# Substitutions in a minibinder against a Micrococcales TIM barrel protein

The target was a xylose isomerase-like TIM barrel domain-containing protein from Micrococcales, possibly just one domain of it.

Target sequence: MPFAAQHGVRLVLEPLHPIFAADRAVISTLGQALTMAEQFESSAVGVVVDTYHVWWDPRLRSQIHRAGMEKRIASYQVCDWTLPLAADPLLSRGHVGDGYVDFASITNWIAATRYRGDVEVEIFNAEVWDAPAEATLATMVERYRRHVAPHL

Starting 71-residue minibinder: ERFKLKVVTSKDADPYVEALEKLGIKVKVTEDGDDVLLIFEFDDLSDEFRKAIVKLLKEEKVKRLSLIASR

Co-folded model of the target and the binder:
Amino acid sequence: MPFAAQHGVRLVLEPLHPIFAADRAVISTLGQALTMAEQFESSAVGVVVDTYHVWWDPRLRSQIHRAGMEKRIASYQVCDWTLPLAADPLLSRGHVGDGYVDFASITNWIAATRYRGDVEVEIFNAEVWDAPAEATLATMVERYRRHVAPHL
Amino acid sequence: ERFKLKVVTSKDADPYVEALEKLGIKVKVTEDGDDVLLIFEFDDLSDEFRKAIVKLLKEEKVKRLSLIASR
């Protein structure tokens, strides 16, 4: 990525859950993101692993290992799904532990790559959620500590 | 572990930064297109500390709020 390398900025590719695919060539799996990223140096192009988007992928374990081999994991982000699904997918983001995402397995796989970056919990959107912000923050911390932190 | 809050807003951040710094909170400010990213660290997870931060931010319509956990 000449543009990113010229500015000393790493370009980061984020696979998105297929529910967000319209009629476009979008990256829906970590494997697809890696195939693109691997055409460039790791310092120039990395990938995001966001559980909300990729938890469904039966190849996820092997693709996390692949991403780790050249230290391409730029960010690990955790979010769960609520059920039943809302008509608007953005309303289906839930607190870690509310849905079916297997945070223990995925986080163990991330840790096995020797990823030492931050973990981002992006599940609070004031325009989407009408819950009190204090309670939401306390829940985010408690659920991170319960379901994610032990596996790092 | 240490926690940071990441607040994404489209508003001038200076009053926010000043208010947070009066509470003893270091704030990093980054621009991302039309958005302003405020990142501030806290090690203390007391409900009182979190309520103070969230109360300060509640009066503005933030676009996103993320918790960033680090070691």
């Amino acid at each position: 990525m000449p543009f990113a390398a010229q500015h000393g900025v790493r370009l980061v590719l984020e696979p998105l859950h297929p529910i967000f695919a319209a009629d476009r060539a979008v990256i829906s799996t970590l494997g697809q993101a890696l195939t693109m990223a691997e055409q460039f140096e790791s310092s120039a192009v990395g990938v995001v692993v966001d559980t909300y988007h990729v938890w469904w992928d039966p190849r996820l374990r092997s693709q996390i290992h692949r991403a780790g081999m050249e230290k391409r994991i730029a960010s690990y982000q955790v979010c769960d799904w609520t059920l039943p699904l809302a008509a608007d997918p953005l309303l289906s983001r839930g607190h870690v532990g509310d849905g079916y995402v297997d945070f223990a397995s995925i986080t163990n796989w991330i840790a096995a790559t020797r990823y030492r970056g931050d973990v981002e919990v992006e599940i609070f959107n004031a325009e989407v959620w009408d819950a009190p912000a204090e309670a939401t923050l306390a829940t985010m911390v408690e659920r991170y500590r319960r379901h994610v932190a032990p596996h790092l | 572990e240490r926690f940071k809050l990441k607040v994404v807003t489209s508003k001038d951040a200076d009053p926010y930064v000043e208010a947070l710094e009066k509470l003893g909170i270091k704030v990093k400010v980054t621009e991302d297109g039309d958005d302003v990213l405020l990142i501030f660290e806290f090690d203390d997870l007391s409900d009182e500390f979190r309520k103070a931060i969230v109360k300060l931010l509640k009066e503005e319509k933030v676009k996103r709020l993320s918790l960033i956990a680090s070691r």

The site comprised an exposed target strand, Val119 to Val121, and a neighbouring helix bearing Leu137, Met140, Val141, Tyr144 and Arg145. The binder's fourth strand paired with the target strand through backbone hydrogen bonds from Leu67 and Ala69.

All structures and binding outcomes here were predictions from modelled interfaces, not measurements. Each mutant was made from, and compared with, the best design so far, called the baseline.

1. With F3A and L67I made together, the binder was predicted to bind far worse. No reliable pose emerged. Binder Phe3 had covered target Val141, Tyr144 and Arg145, while binder Leu67 lay against target Val121, Met140 and Val141. Losing the ring and moving the side-chain branch could both have disturbed this hydrophobic patch.

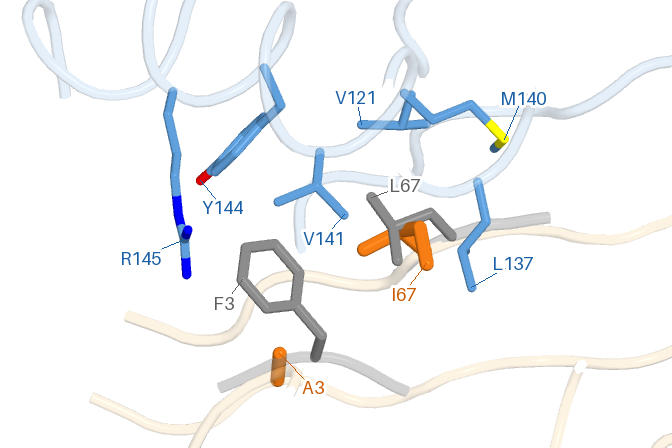
F3A and L67I near target Val121, Met140, Val141 and Tyr144, with old side chains gray, new ones orange and target residues blue. Dashes in these pictures mark polar contacts in a single prediction; the text counts only contacts that most of the models share.

2. Next came S66K, and predicted affinity improved. The binder's serine had hydrogen-bonded to target Glu120; lysine formed a salt bridge with it and also reached target Glu122. A positive charge plausibly suited this acidic pair, although binder Lys6 gave up its own bridge to Glu120. Binder Asp43 and Asp44 also engaged target Arg145. This became the baseline.

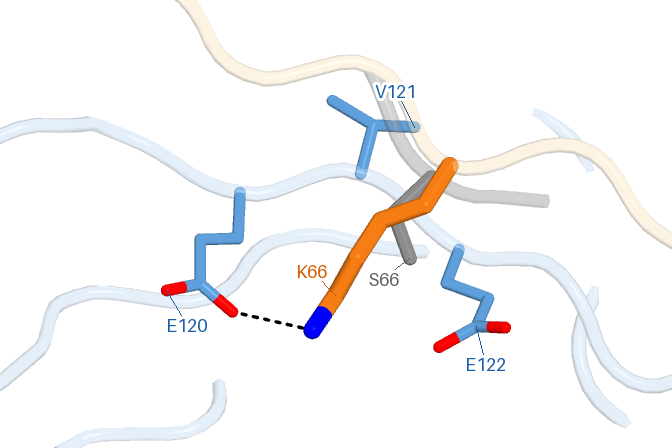
S66K beside target Glu120, Val121 and Glu122.

3. The L5A, L45V mutant bound better in the model and became the baseline. Binder Ala5 still touched target Leu137, while binder Val45 kept target Ala138 and Val141 but released Leu137. Binder Phe49 and Leu65 now met that leucine. Smaller side chains may have let the binder settle closer, though neither substitution was tested alone.

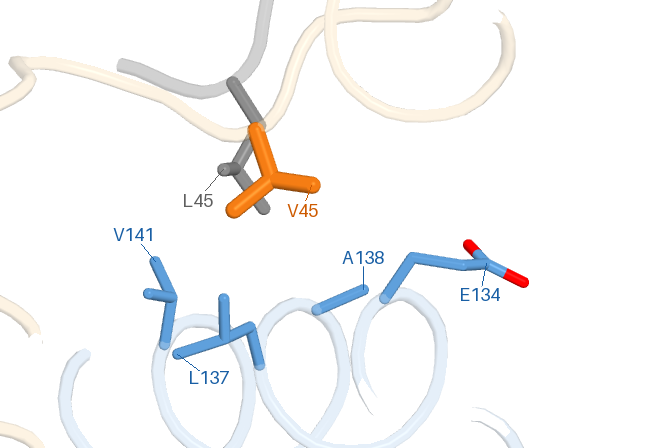
L45V near target Leu137, Ala138 and Val141.

4. With L67M, the binder was expected to bind about equally well. Methionine preserved the backbone pairing with target Val121 and the leucine's hydrophobic contacts, adding target Leu137. The position apparently accepted another flexible nonpolar side chain without benefiting, so leucine stayed.

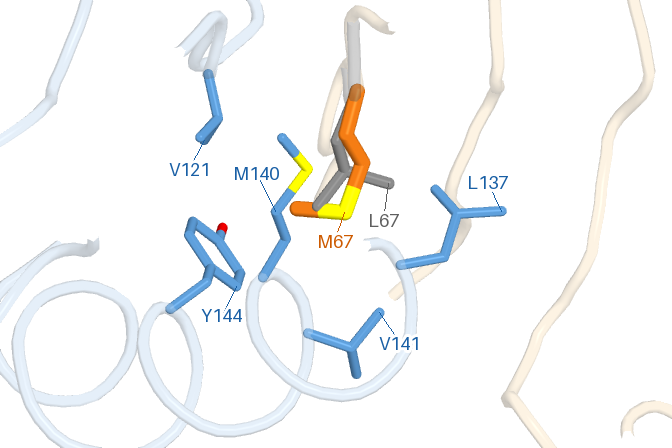
L67M among target Val121, Leu137, Met140 and Val141.

5. V54N followed, and computed affinity improved. Both valine and asparagine rested against target Glu134, and binder Ala5 lost touch with target Leu137. A polar amide may be a better neighbour for a carboxylate, but the contacts did not explain the gain. The substitution joined the baseline.

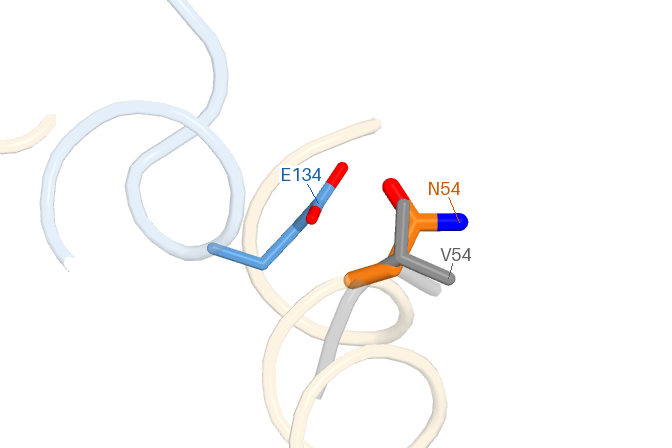
V54N beside target Glu134.

6. The V45G mutant was predicted to bind far worse. The binder's valine had packed against target Ala138 and Val141, whereas glycine made no lasting contact, and binder Asp43 lost its hydrogen bond to target Arg145. Removing the side chain probably left a gap and loosened the loop.

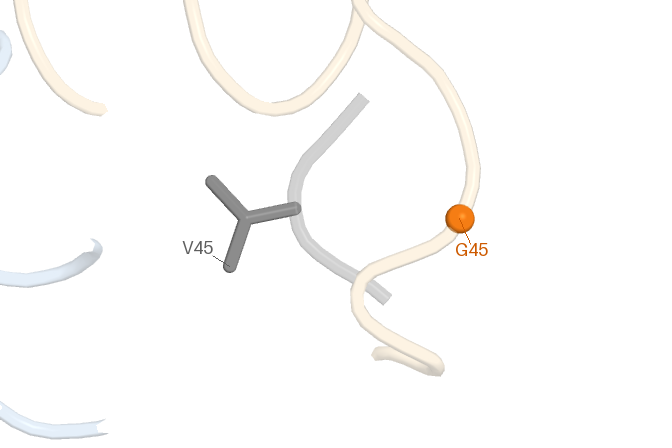
V45G, with the old binder overlaid on the new pose and no target residue near enough to draw.

7. When E1M was made, predicted binding worsened. The binder's glutamate had formed a salt bridge with target Arg145; methionine only leaned on target Tyr144. That nonpolar contact seemed a poor exchange for the charge pair, and glutamate stayed.

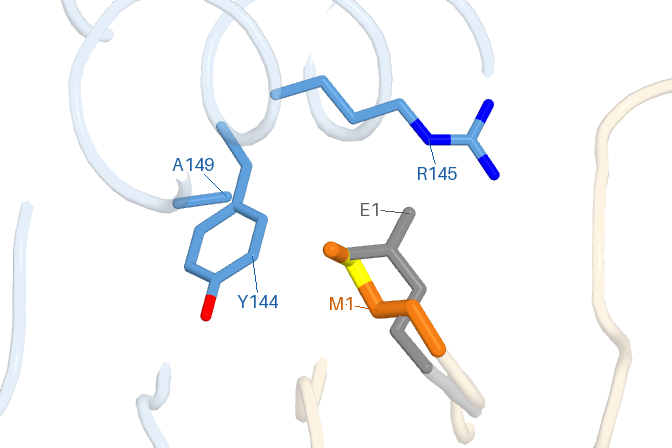
E1M near target Tyr144, Arg145 and Ala149.

8. V45A, L65S and R71F came together, and modelled affinity fell sharply. The binder found no dependable pose. Its Val45 had covered target Ala138 and Val141, its Leu65 target Ala133, Thr136, Leu137 and Met140, and its Arg71 had hydrogen-bonded to the backbone of target Tyr115. Lost hydrophobic packing was a likely cause, perhaps outweighing any relief of repulsion between binder Arg71 and target Arg116.

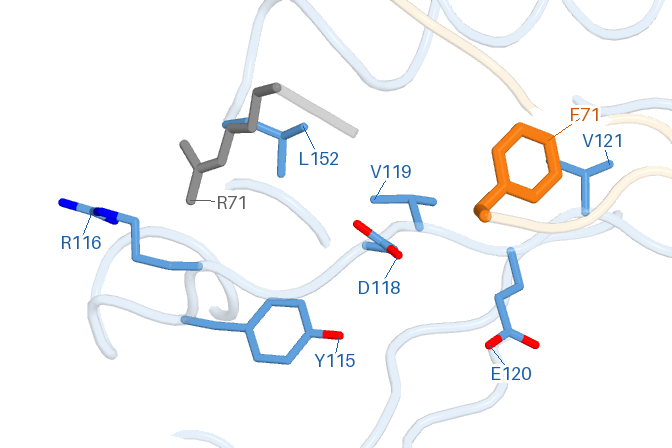
R71F, overlaid on the earlier design's pose, near target Tyr115, Arg116 and Leu152.

9. The D43E mutant bound about as well in the model. Both residues hydrogen-bonded to target Arg145 through the binder's backbone, which probably explained why side-chain length mattered little. Aspartate was retained.

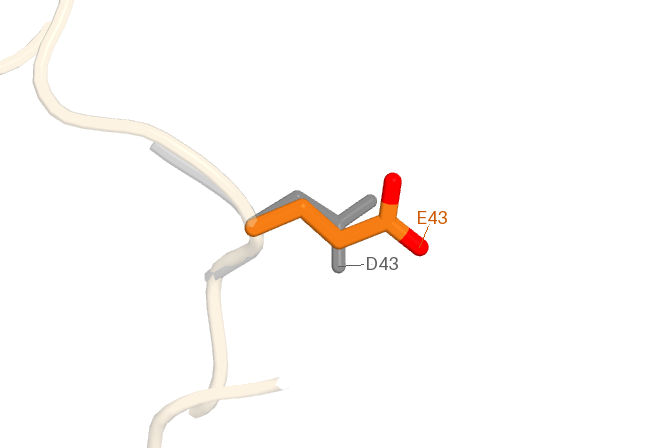
D43E, with no target residue near enough to draw.

10. With F42W, the binder was predicted to bind far worse. Its phenylalanine had sat on target Val141, but tryptophan lay against target Glu134 and Leu137 instead. Binder Val45 lost both target Ala138 and Val141, suggesting that the larger ring displaced its neighbours.

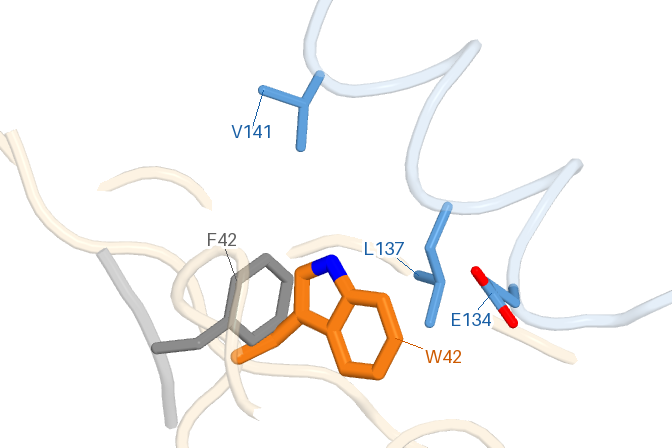
F42W near target Glu134, Leu137 and Val141.

11. D44N came next, and predicted affinity held steady. A salt bridge to target Arg145 became a hydrogen bond. A neutral polar partner appeared sufficient here, but it offered no advantage and the baseline stood.

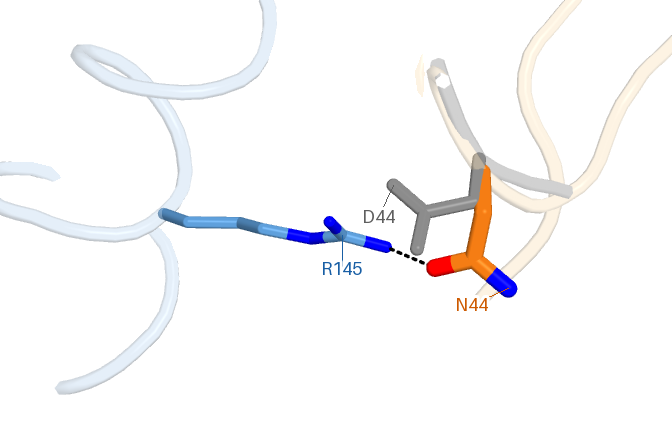
D44N beside target Arg145.

12. The K51N, I53V, A69I mutant was computed to bind better and became the baseline. Binder position 51 made no lasting contact either way. Binder Val53 kept target Ala133 and Glu134 and added Leu137. Binder Ile69 retained the backbone pairing with target Val119 and the contact with Tyr144, and now packed against Val119 too. Isoleucine favors strands and may have filled spare room, but no substitution could be credited individually.

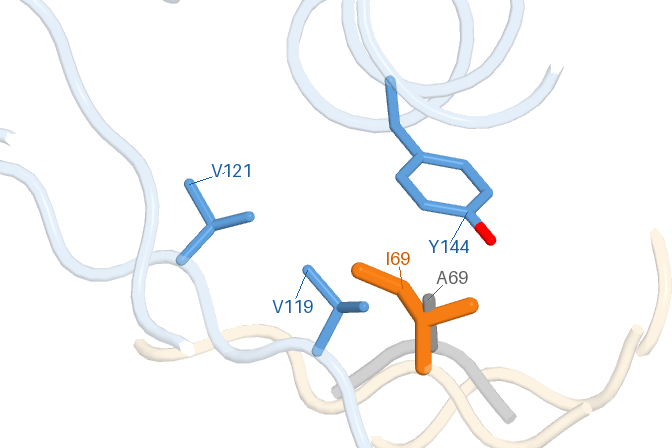
A69I among target Val119, Val121 and Tyr144.

13. When V62L was made, predicted binding became far worse. The binder's valine had packed against target Trp129; leucine instead made backbone hydrogen bonds to it and touched target Ala133. Meanwhile binder Arg64 lost target Glu122 and Phe124. The loop probably shifted, sacrificing more than the new bonds supplied.

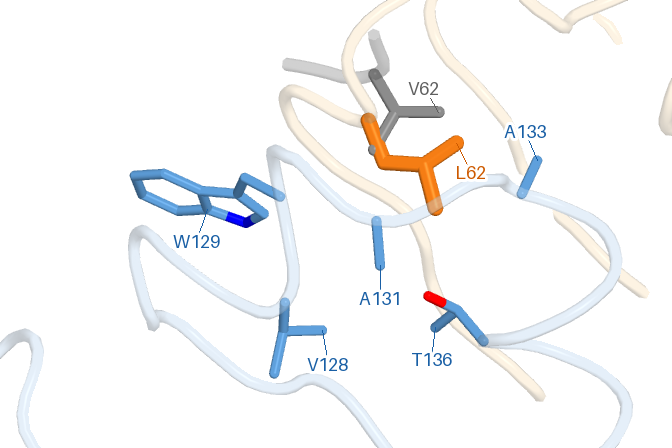
V62L near target Trp129 and Ala133.

14. F3I followed, and computed affinity dropped steeply. Isoleucine kept target Val141 but lost the phenylalanine's contact with target Arg145, and binder Ile69 stopped packing against target Val119. Hydrophobicity alone seemed insufficient, as a flat ring can also lie along an arginine side chain.

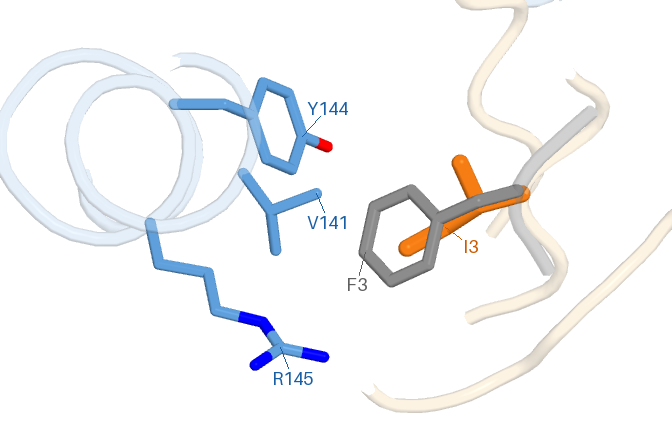
F3I near target Val141, Tyr144 and Arg145.

15. The V62G, R64Y mutant bound far worse in the model. Binder Gly62 traded packing on target Trp129 for backbone bonds to Trp129 and Ala131. Binder Tyr64 made no stable contact, forfeiting the arginine's salt bridge to target Glu122 and its packing on Phe124. As with V62L, extra backbone bonds apparently failed to compensate.

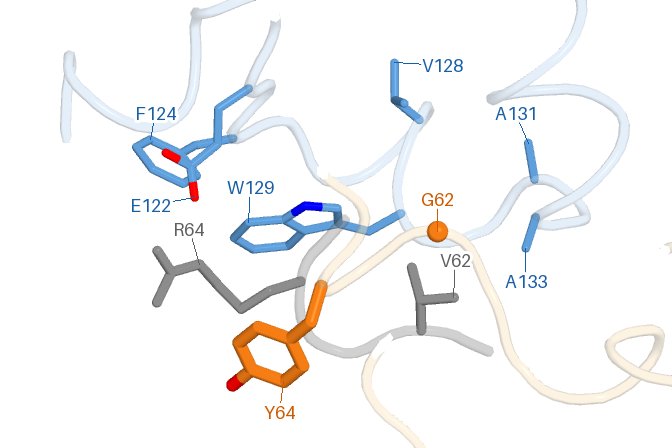
V62G and R64Y near target Glu122, Phe124, Trp129 and Ala131.

16. With F40A, R50N and R64Y, the binder was expected to bind far worse. Binder Ala40 no longer reached target Leu137. Binder Asn50 hydrogen-bonded to the backbone of target Ala138 but lost the arginine's bridge to Glu134. Binder Tyr64 met target Glu122 with a hydrogen bond in place of a salt bridge. Lost charge pairing and lost aromatic packing could both have contributed.

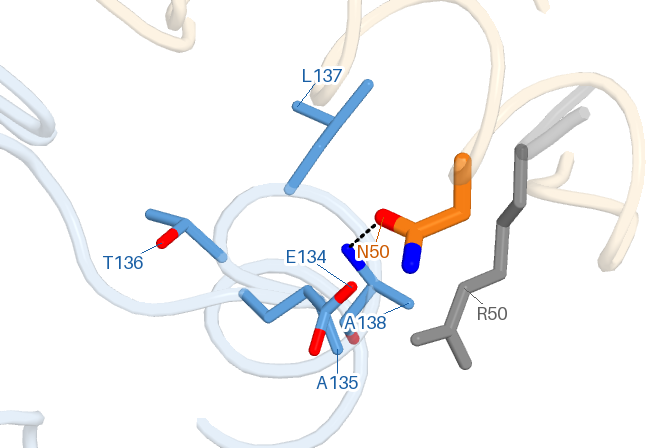
R50N near target Glu134, Leu137 and Ala138.

17. E1R, V62W and L65V were combined, and predicted affinity worsened greatly. Binder Arg1 lost the glutamate's hold on target Tyr144 and Arg145, plausibly through charge repulsion. Binder Trp62 left target Trp129 for Ala133 and Leu137, and the shorter binder Val65 no longer reached Ala133. Their separate effects were unresolved.

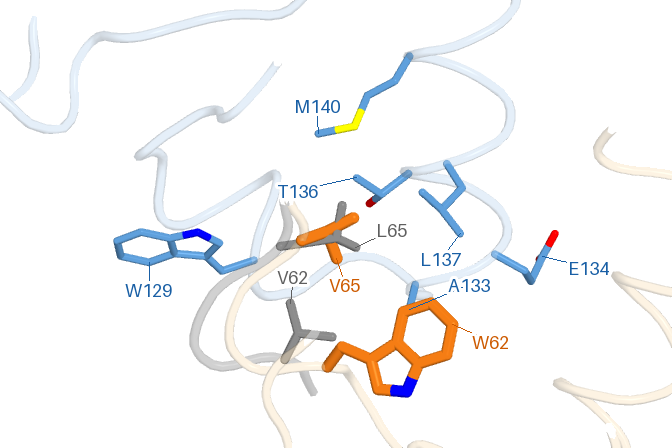
V62W and L65V near target Trp129, Ala133, Leu137 and Met140.

18. The E1F, F42H, R50P mutant was predicted to bind far worse. Binder Phe1 touched target Val141 but could not form the bridge to Arg145. The more polar binder His42 lost Val141, and binder Pro50 lost target Glu134 and Ala138. Proline may also have distorted the binder's second helix.

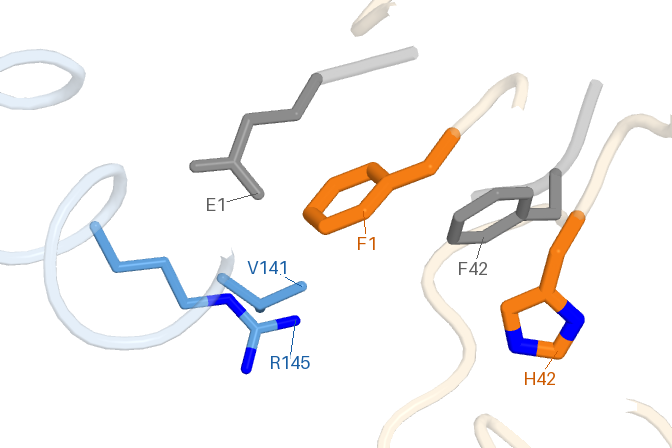
E1F and F42H near target Val141 and Arg145, with the old binder overlaid on the new pose.

The best design was mutant 12, carrying L5A, L45V, K51N, I53V, V54N, S66K and A69I. It was predicted to bind far better than the starting design, with a confidently modelled interface.

Final sequence: ERFKAKVVTSKDADPYVEALEKLGIKVKVTEDGDDVLLIFEFDDVSDEFRNAVNKLLKEEKVKRLKLIISR

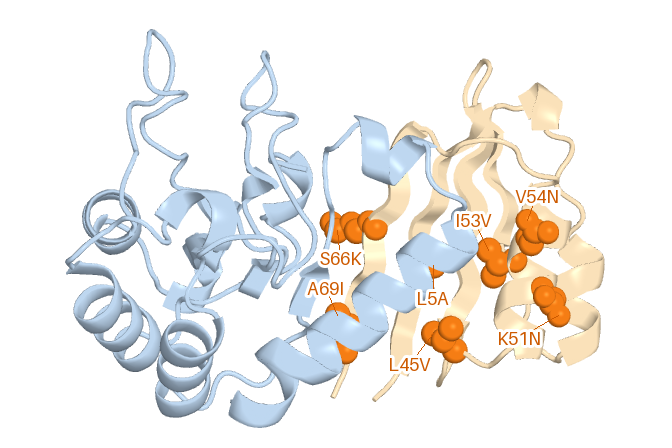
The final complex, with the target pale blue, the binder pale orange and side chains that differ from the start as orange spheres.

For this target, the predictions favored a paired strand beside closely fitted hydrophobic packing. Binder positions 67 and 69 paired with target Val121 and Val119, with leucine or methionine serving at 67 and isoleucine at 69 in the best design. Around target Val141, the binder did best with phenylalanine at 3 and 42 and a compact valine at 45, and valine at 62 suited target Trp129. Binder Phe40, Val53 and Leu65 covered target Leu137, though they were changed only in combinations.

At the edges, the predictions favored complementary charge: binder Lys66 for target Glu120, Glu1 for target Arg145 and, less certainly, Arg64 and Arg50 for target Glu122 and Glu134. Binder positions 43 and 44 tolerated conservative polar substitutions, and asparagine was preferred to valine at 54. The changes to avoid were removing the ring at 3 or the side chain at 45, enlarging 42 or 62, and giving up the acid at 1, even where new contacts appeared in exchange.